# Tuning a helical minibinder against an Erwinia tracheiphila type III secretion system protein

Target sequence (possibly a single domain of the protein): MNAWRDVGRFISTLERKQRLLQNNIHKTKRKIDHIGSIITQQYEEFAGINQEIKRLTPSGVVNRHDLYQGIRRQGALLTHQQVIIQKITQLKQDQRVQEKKMQQYRVEMNLLDKRHHKMSDYLQKAYRLYLKQRANRIENDIQEMAVYVNKDY

Starting binder, 84 residues: SSKSESKSDDEIDIEELIKRFKRLIKRAKRILKELKQLKKLSDDTNNKKIAKLFIEDVKQRIKRIKKWKKQIKEQKKKKKKKKK

Structure prediction before any mutation:
């Protein structure tokens, strides 16, 4: 009787750990997806700068004033694009940290699932054996009663 | 004024423009290196494709800046011929 309670408590502990780990997996996945959406936004900003440069780039013969203006615009836009690249690089590094954490959670979840399965299987088999032994005990009691009844007869 | 290597205001301005074009090309080449590294870091196909497109865009920008630099160098040569 106490052994059955200890196994039940252990299964309940495993189930609680599985729920906590599932929540951590869910949170980490949301964080990875959020970082990915920010990266997409940064690439879109980079592309917008490229399109602006194409629109503003003069062709043909240019005077020096237009060349100085072109240099200033190209310099400012390159600085902005460099900042965007640095942001994307950092975001990629942050995302890799979360992906490693996710992999660690999934390995831990697999181990918990295996332990839960073993304990649940043990309980199921032990309960079936208990029912079989109880049924045999009832059958023996009935046969003993039948012997007494026939004796009096 | 110095007795040697005196330059007119126009020649100093042209040399400054050439220096600025050289600096701009160097900065664009650094961005190109950073984009290639970002492409290498990207695991998914969509981000690699986007980085490849941006690499091509920056390469074309470098070509355009080099063309402007060449045009101003040619203008410098023509002005020196006229003064002789």
């Amino acid at each position: 009787m106490n052994a059955w309670r200890d196994v039940g408590r252990f299964i309940s502990t495993l189930e609680r750990k599985q729920r906590l780990l599932q929540n951590n997996i869910h949170k980490t996945k949301r964080k990875i997806d959020h970082i990915g959406s920010i990266i997409t936004q940064q690439y879109e900003e980079f592309a917008g700068i490229n399109q602006e440069i194409k629109r503003l780039t003069p062709s043909g013969v240019v005077n020096r004033h237009d060349l100085y203006q072109g240099i200033r615009r190209q310099g400012a836009l390159l600085t902005h694009q460099q900042v965007i690249i640095q942001k994307i690089t950092q975001l990629k590094q942050d995302q890799r940290v979360q992906e490693k954490k996710m992999q660690q959670y999934r390995v831990e979840m697999n181990l918990l699932d295996k332990r839960h399965h073993k304990m649940s299987d043990y309980l199921q088999k032990a309960y079936r054996l208990y029912l079989k032994q109880r049924a045999n005990r009832i059958e023996n009691d009935i046969q003993e009663m039948a012997v007494y009844v026939n004796k009096d007869y | 004024s110095s007795k040697s290597e005196s330059k007119s205001d126009d020649e100093i301005d042209i040399e400054e423009l050439i220096k600025r074009f050289k600096r701009l090309i160097k900065r664009a080449k650094r961005i190109l290196k950073e984009l290639k590294q970002l492409k290498k870091l990207s695991d998914d196909t969509n981000n690699k494709k986007i980085a490849k497109l941006f690499i091509e865009d920056v390469k074309q920008r470098i070509k355009r800046i080099k063309k402007w630099k060449k045009q101003i160098k040619e203008q410098k040569k023509k002005k020196k011929k006229k003064k002789k």

The site is a long, mostly helical surface. Binder helix 1 runs from target R64, past target Y68, I71 and L78, to target I85 and K92. Binder helix 2 returns along target Y43, F46 and N50 to the target's T57/P58 loop and L67.

All structures and binding effects described here come from computational prediction, and none has been measured in a lab. Each design is made from the best one so far, called the reference, and compared with it. Target residues are labelled as such, and all others belong to the binder.

## The helix 1 face and its neighbors

The first design is L24W+I31V+D57G+K79R. In the starting binder, L24 rests against target I71, Q74 and L78, and I31 against target L78, Q82 and I85. D57 hydrogen-bonds to target N50, and K79 lies near the like charge of target R64. The combination is predicted to bind far worse, and no reliable bound arrangement emerges. Tryptophan may crowd the interface and glycine may weaken helix 2, but the four effects cannot be separated.

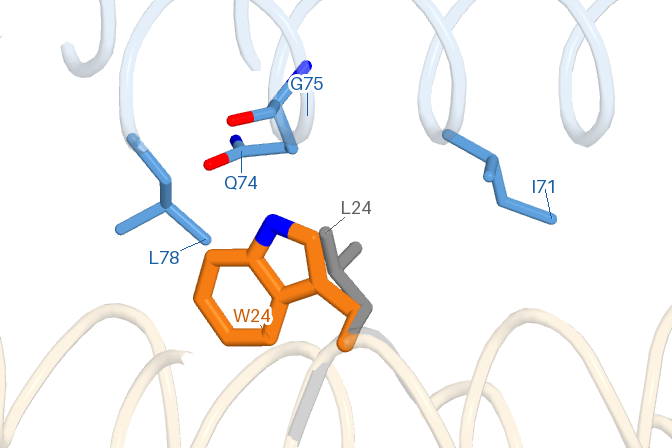
L24W overlaid on the reference pose, with the old side chain in gray, the new one in orange, and target I71, Q74, G75 and L78 in blue. In every panel, a dashed line is a polar contact in that particular model; the text follows the consensus of the predictions, so the two can differ.

Next comes R20K+E34L+L38F+S42H. R20 lies against target Y68 and I71, and L38 against target Y43, I88 and K92. E34 only grazes target Q82 and I85, as the loop residue S42 does target Y43 and K92. This set is predicted to be strongly deleterious. The binder cannot be placed with confidence, so contacts offer no explanation, though two new rings near the end of helix 1 could be hard to accommodate.

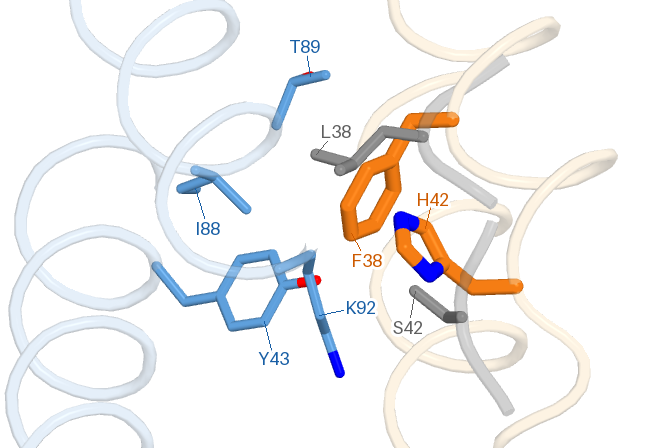
L38F+S42H beside target Y43, I88, T89 and K92.

R64F changes the binder's own R64, a helix 2 residue that leans on target T57. The mutation is predicted to be neutral and is not kept. Phenylalanine makes the same contact, while A28 loses touch with target L78. The contact with target T57 apparently does not need a positive charge.

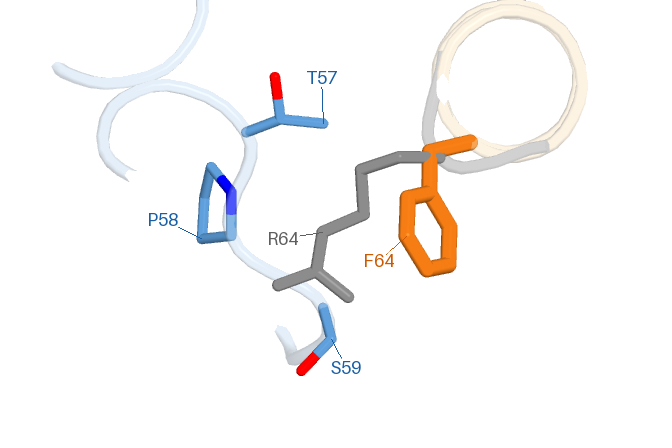
Binder R64F with target T57, P58 and S59.

L24R+L35E+D43Y+I72V alters three hydrophobic contacts: L24 with target I71, Q74 and L78, L35 with target F46 and I85, and I72 with target L67. It also replaces D43, a loop residue near the similarly charged target E99. Predicted binding is far worse, with no dependable pose. Burying charges in place of two leucines is a plausible cause, and could outweigh any relief of repulsion in the loop.

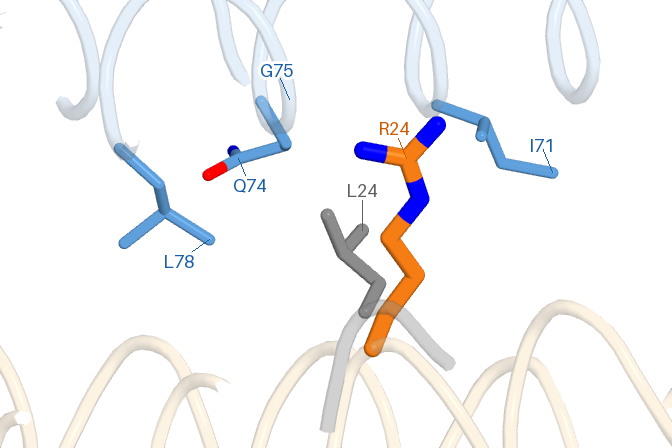
L24R overlaid on the reference pose, with target I71, Q74, G75 and L78.

L24I changes only the leucine that meets target I71, Q74 and L78. It is predicted to be strongly deleterious, again leaving the pose uncertain. Isoleucine matches leucine in size and is similarly hydrophobic, but it branches closer to the backbone, so this spot probably selects for shape. The loss of L24 might also have been enough to sink the designs containing L24W and L24R.

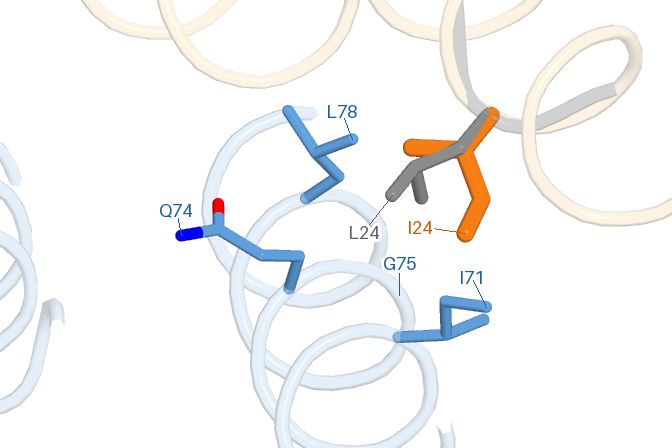
L24I on the reference pose, next to target I71, Q74, G75 and L78.

I14L makes the opposite swap near the start of helix 1, where I14 touches target R64. The predicted effect is neutral, and the reference stands. Leucine retains that contact, W68 gains a hydrogen bond to the backbone of target P58, and A28 loses its contact with target L78. Branching seems to matter less at this edge of the interface.

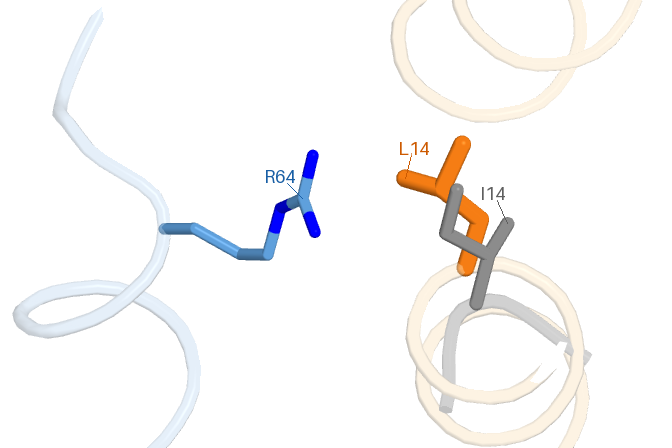
I14L alongside target R64.

In F21Y+I31K+E34D+S42K, the original F21 sits on target L67 and I71, and I31 on target L78, Q82 and I85. E34 has only glancing contact with target Q82 and I85, and S42 with target Y43 and K92. The design is predicted to bind much worse and yields no trustworthy complex. A lysine and a hydroxyl facing hydrophobic surface are likely suspects, since both are costly to strip of water, but neither is tested alone.

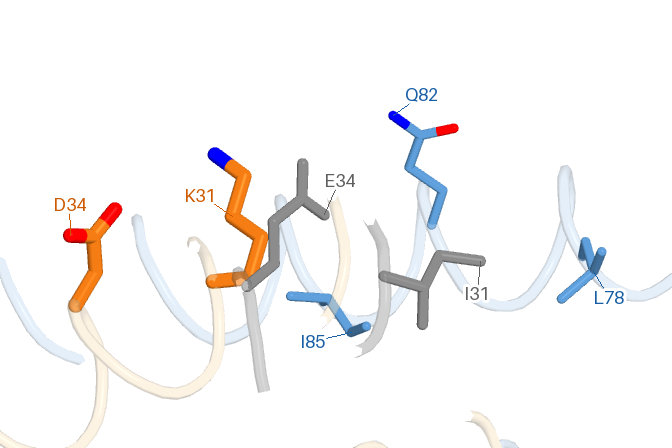
I31K+E34D superimposed on the reference pose, with target L78, Q82 and I85.

## Helix 2, from target Y43 to target L67

A51L replaces a helix 2 alanine that has no consistent contact with the target. The mutation is predicted to be beneficial, and this design becomes the reference. L51 reaches target Y43, a ring already contacted by I50 and F54. The longer side chain probably fills out that hydrophobic cluster while remaining well suited to a helix.

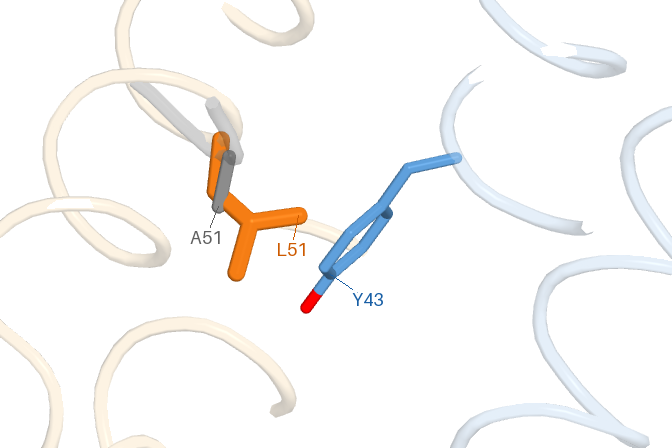
A51L and target Y43.

Farther along the helix, I72Y changes the isoleucine resting on target L67. This design is predicted to bind better, so the reference now carries A51L+I72Y. Tyrosine keeps the same partner and may cover it more fully. Helix 1 adjusts too: D13 gains a salt bridge to target R64 and a backbone hydrogen bond to target Y68, and L17 reaches target L67. Meanwhile I14 leaves target R64, L24 leaves target L78, and R20 loses a hydrogen bond to target Y68. Some of the benefit may therefore be indirect.

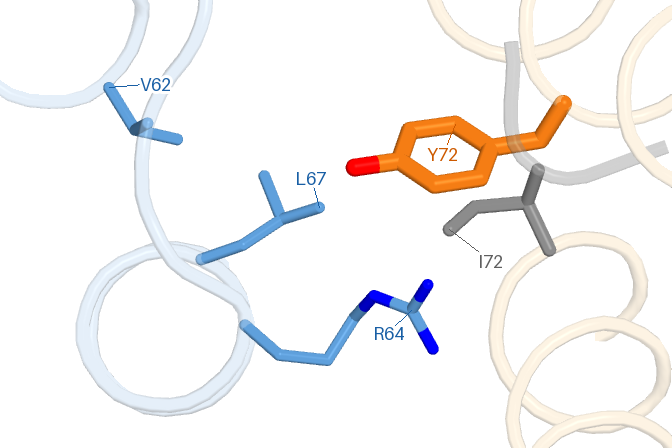
I72Y with target V62, R64 and L67.

D57Q replaces an aspartate that, in this reference, only brushes target N50. It is predicted to be neutral and is not carried forward. Glutamine both lies against target N50 and hydrogen-bonds to it, but an exposed hydrogen bond may do little more than replace one made with water.

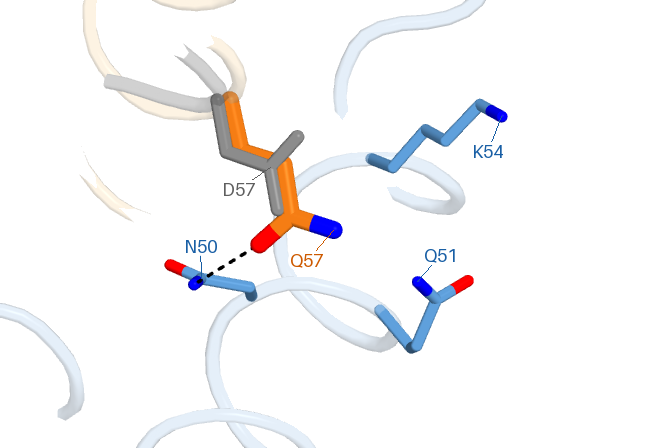
D57Q near target N50, Q51 and K54.

I65V shortens a helix 2 side chain that is in marginal contact with target Q74. Predicted binding is about the same, and I65 stays. Valine has no persistent target contact, which suggests that the original one contributes little.

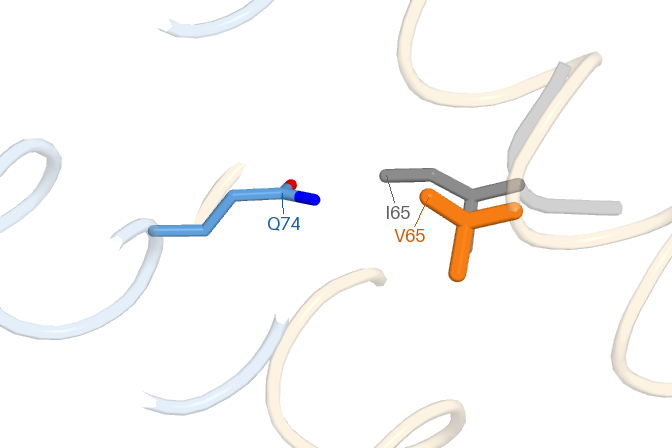
I65V shown with target Q74.

## The patch around target L67 and Y68

D13W removes the helix 1 aspartate that forms a salt bridge with target R64 and hydrogen-bonds to target Y68. The mutation is predicted to be neutral, so D13 is retained. Tryptophan spreads over target R64, L67 and Y68, while L17 loses target R64 and Y68 and F21 loses target L67. The new packing seems roughly to offset the interactions it displaces.

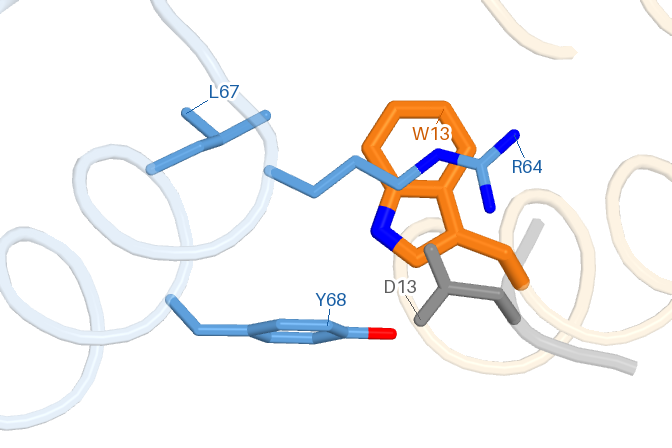
D13W beside target R64, L67 and Y68.

Y72N puts a small amide in place of the ring lying on target L67. This design is predicted to bind far worse, and tyrosine stays. Asparagine scarcely reaches target L67. Together with I72Y, this suggests that position 72 rewards a large surface for packing, with tyrosine ahead of isoleucine and a short polar side chain poorly suited.

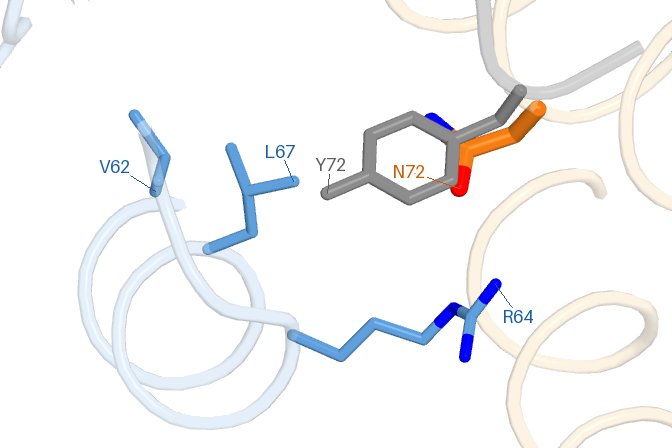
Y72N with target V62, R64 and L67.

## The central interface and its flanks

R30M changes a helix 1 arginine that just skims target Q82. The prediction is neutral, leaving the reference unchanged. Methionine makes equally faint contact, so the position is probably too peripheral for this loss of charge to matter.

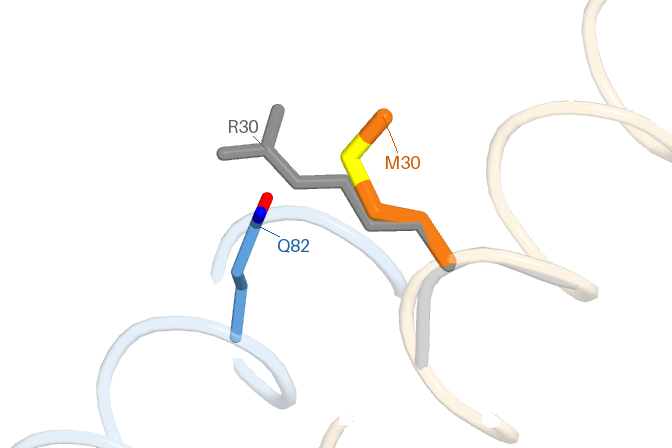
R30M and target Q82.

L17I+R27Q+F54L+R61N spans both helices. On helix 1, L17 touches target R64, L67 and Y68, while R27 lies against target G75 and L78 and hydrogen-bonds to target T79 and the backbone of target G75. On helix 2, F54 covers target Y43, F46 and A47, while R61 touches target I53 and hydrogen-bonds to target N50 and Q81. The combination is predicted to be beneficial, and all four mutations enter the reference.

I17 keeps target L67 and Y68, and L54 keeps the partners of the phenylalanine. Q27 rests on target L78 and Q82 and hydrogen-bonds to target T79 and Q82. N61 still touches target I53 and hydrogen-bonds to both the side chain and backbone of target N50. Elsewhere, L24 and A28 regain target L78, and I31 reaches target F46. Lost are the D10 salt bridge to target R64, the D13 backbone hydrogen bond to target Y68, and the N47 contact with target Y43. Replacing long arginines with shorter amides may let the hydrophobic center settle closer, but no single mutation can be credited.

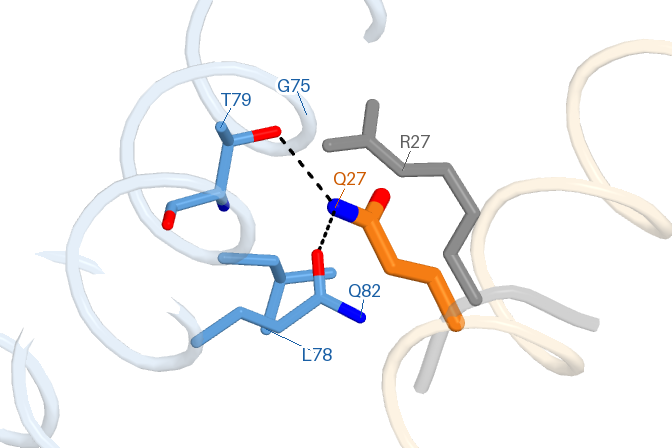
R27Q among target G75, L78, T79 and Q82.

L38E introduces a charge near the end of helix 1, where leucine contacts target I88 and K92. It is predicted to be neutral and is not adopted. Glutamate hydrogen-bonds to target T89 and lies along target K92, forming a salt bridge with it. These polar partners probably compensate for the lost hydrophobic contact with target I88.

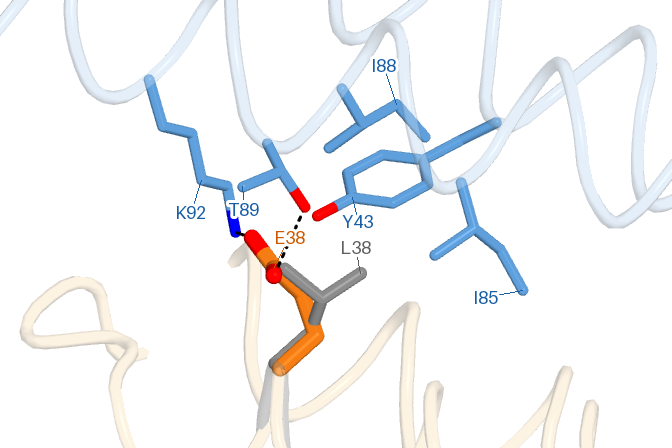
L38E with target Y43, I85, I88, T89 and K92.

K80I replaces a lysine near the binder's C terminus that has no stable contact with the target. The design is predicted to bind about as well as the reference, which keeps K80. Isoleucine finds no partner either, so the added hydrophobicity presumably has nothing to act on.

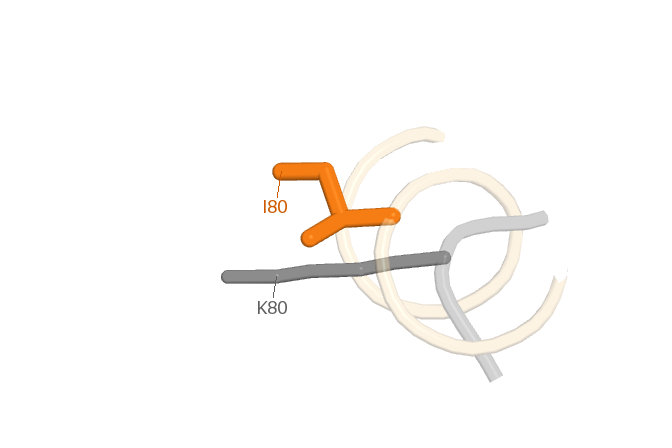
K80I, with no target residue near enough to draw.

D57Q is now tested in the updated reference, where the aspartate sits against target N50. Once more it is predicted to be neutral, and D57 remains. Glutamine keeps the contact and adds a hydrogen bond to target N50. The same result in two backgrounds suggests that this bond is worth little.

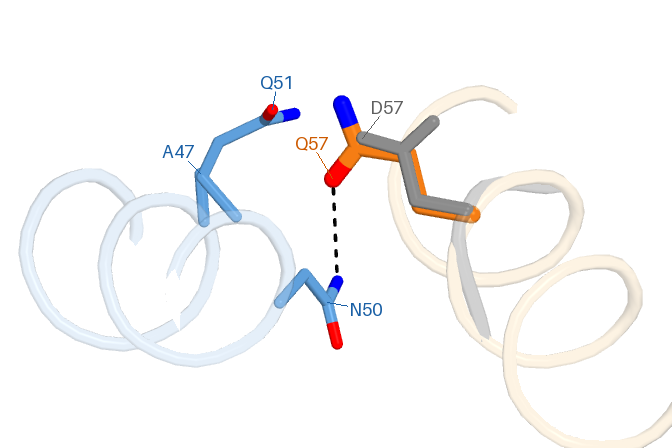
D57Q beside target A47, N50 and Q51.

## The interface as a whole

The best design carries L17I+R27Q+A51L+F54L+R61N+I72Y. It is predicted to bind far better than the starting binder, and its interface is modelled with confidence.

Final sequence: SSKSESKSDDEIDIEEIIKRFKRLIKQAKRILKELKQLKKLSDDTNNKKILKLLIEDVKQNIKRIKKWKKQYKEQKKKKKKKKK

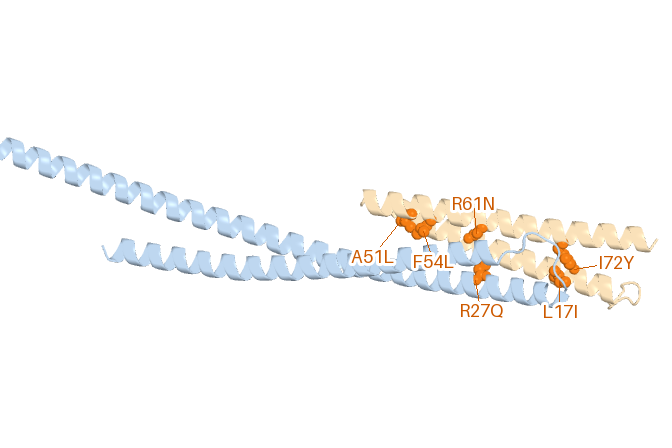
The whole final complex, with the target in pale blue, the binder in pale orange and the side chains that differ from the start as orange spheres.

The predictions favor a continuous hydrophobic stripe on helix 1: I17 and F21 around target L67, Y68 and I71, L24 and A28 on target L78, and I31 and L35 on target F46 and I85. Position 24 appears to need the shape of leucine. On helix 2, they favor aliphatic side chains at 50, 51 and 54 around target Y43, and a large aromatic at 72 against target L67. Single mutations support L51 and Y72. W68 also makes broad contact, from target T57 and P58 to target I71, though it is never varied.

Among the polar positions, the favored design has amides at 27, facing target T79 and Q82, and at 61, facing target N50, with the caveat that both arrive as part of a group. Positions 13, 14, 30, 38, 57, 64, 65 and 80 each tolerate the single substitution tried, without predicted gain.

The predictions argue against replacing L24, even with isoleucine, and against a small polar residue at 72. Charges at 24, 31 and 35 also look risky, although that evidence comes only from combined mutations. A new charge is tolerated at 38 on the rim, where target K92 offers it a partner.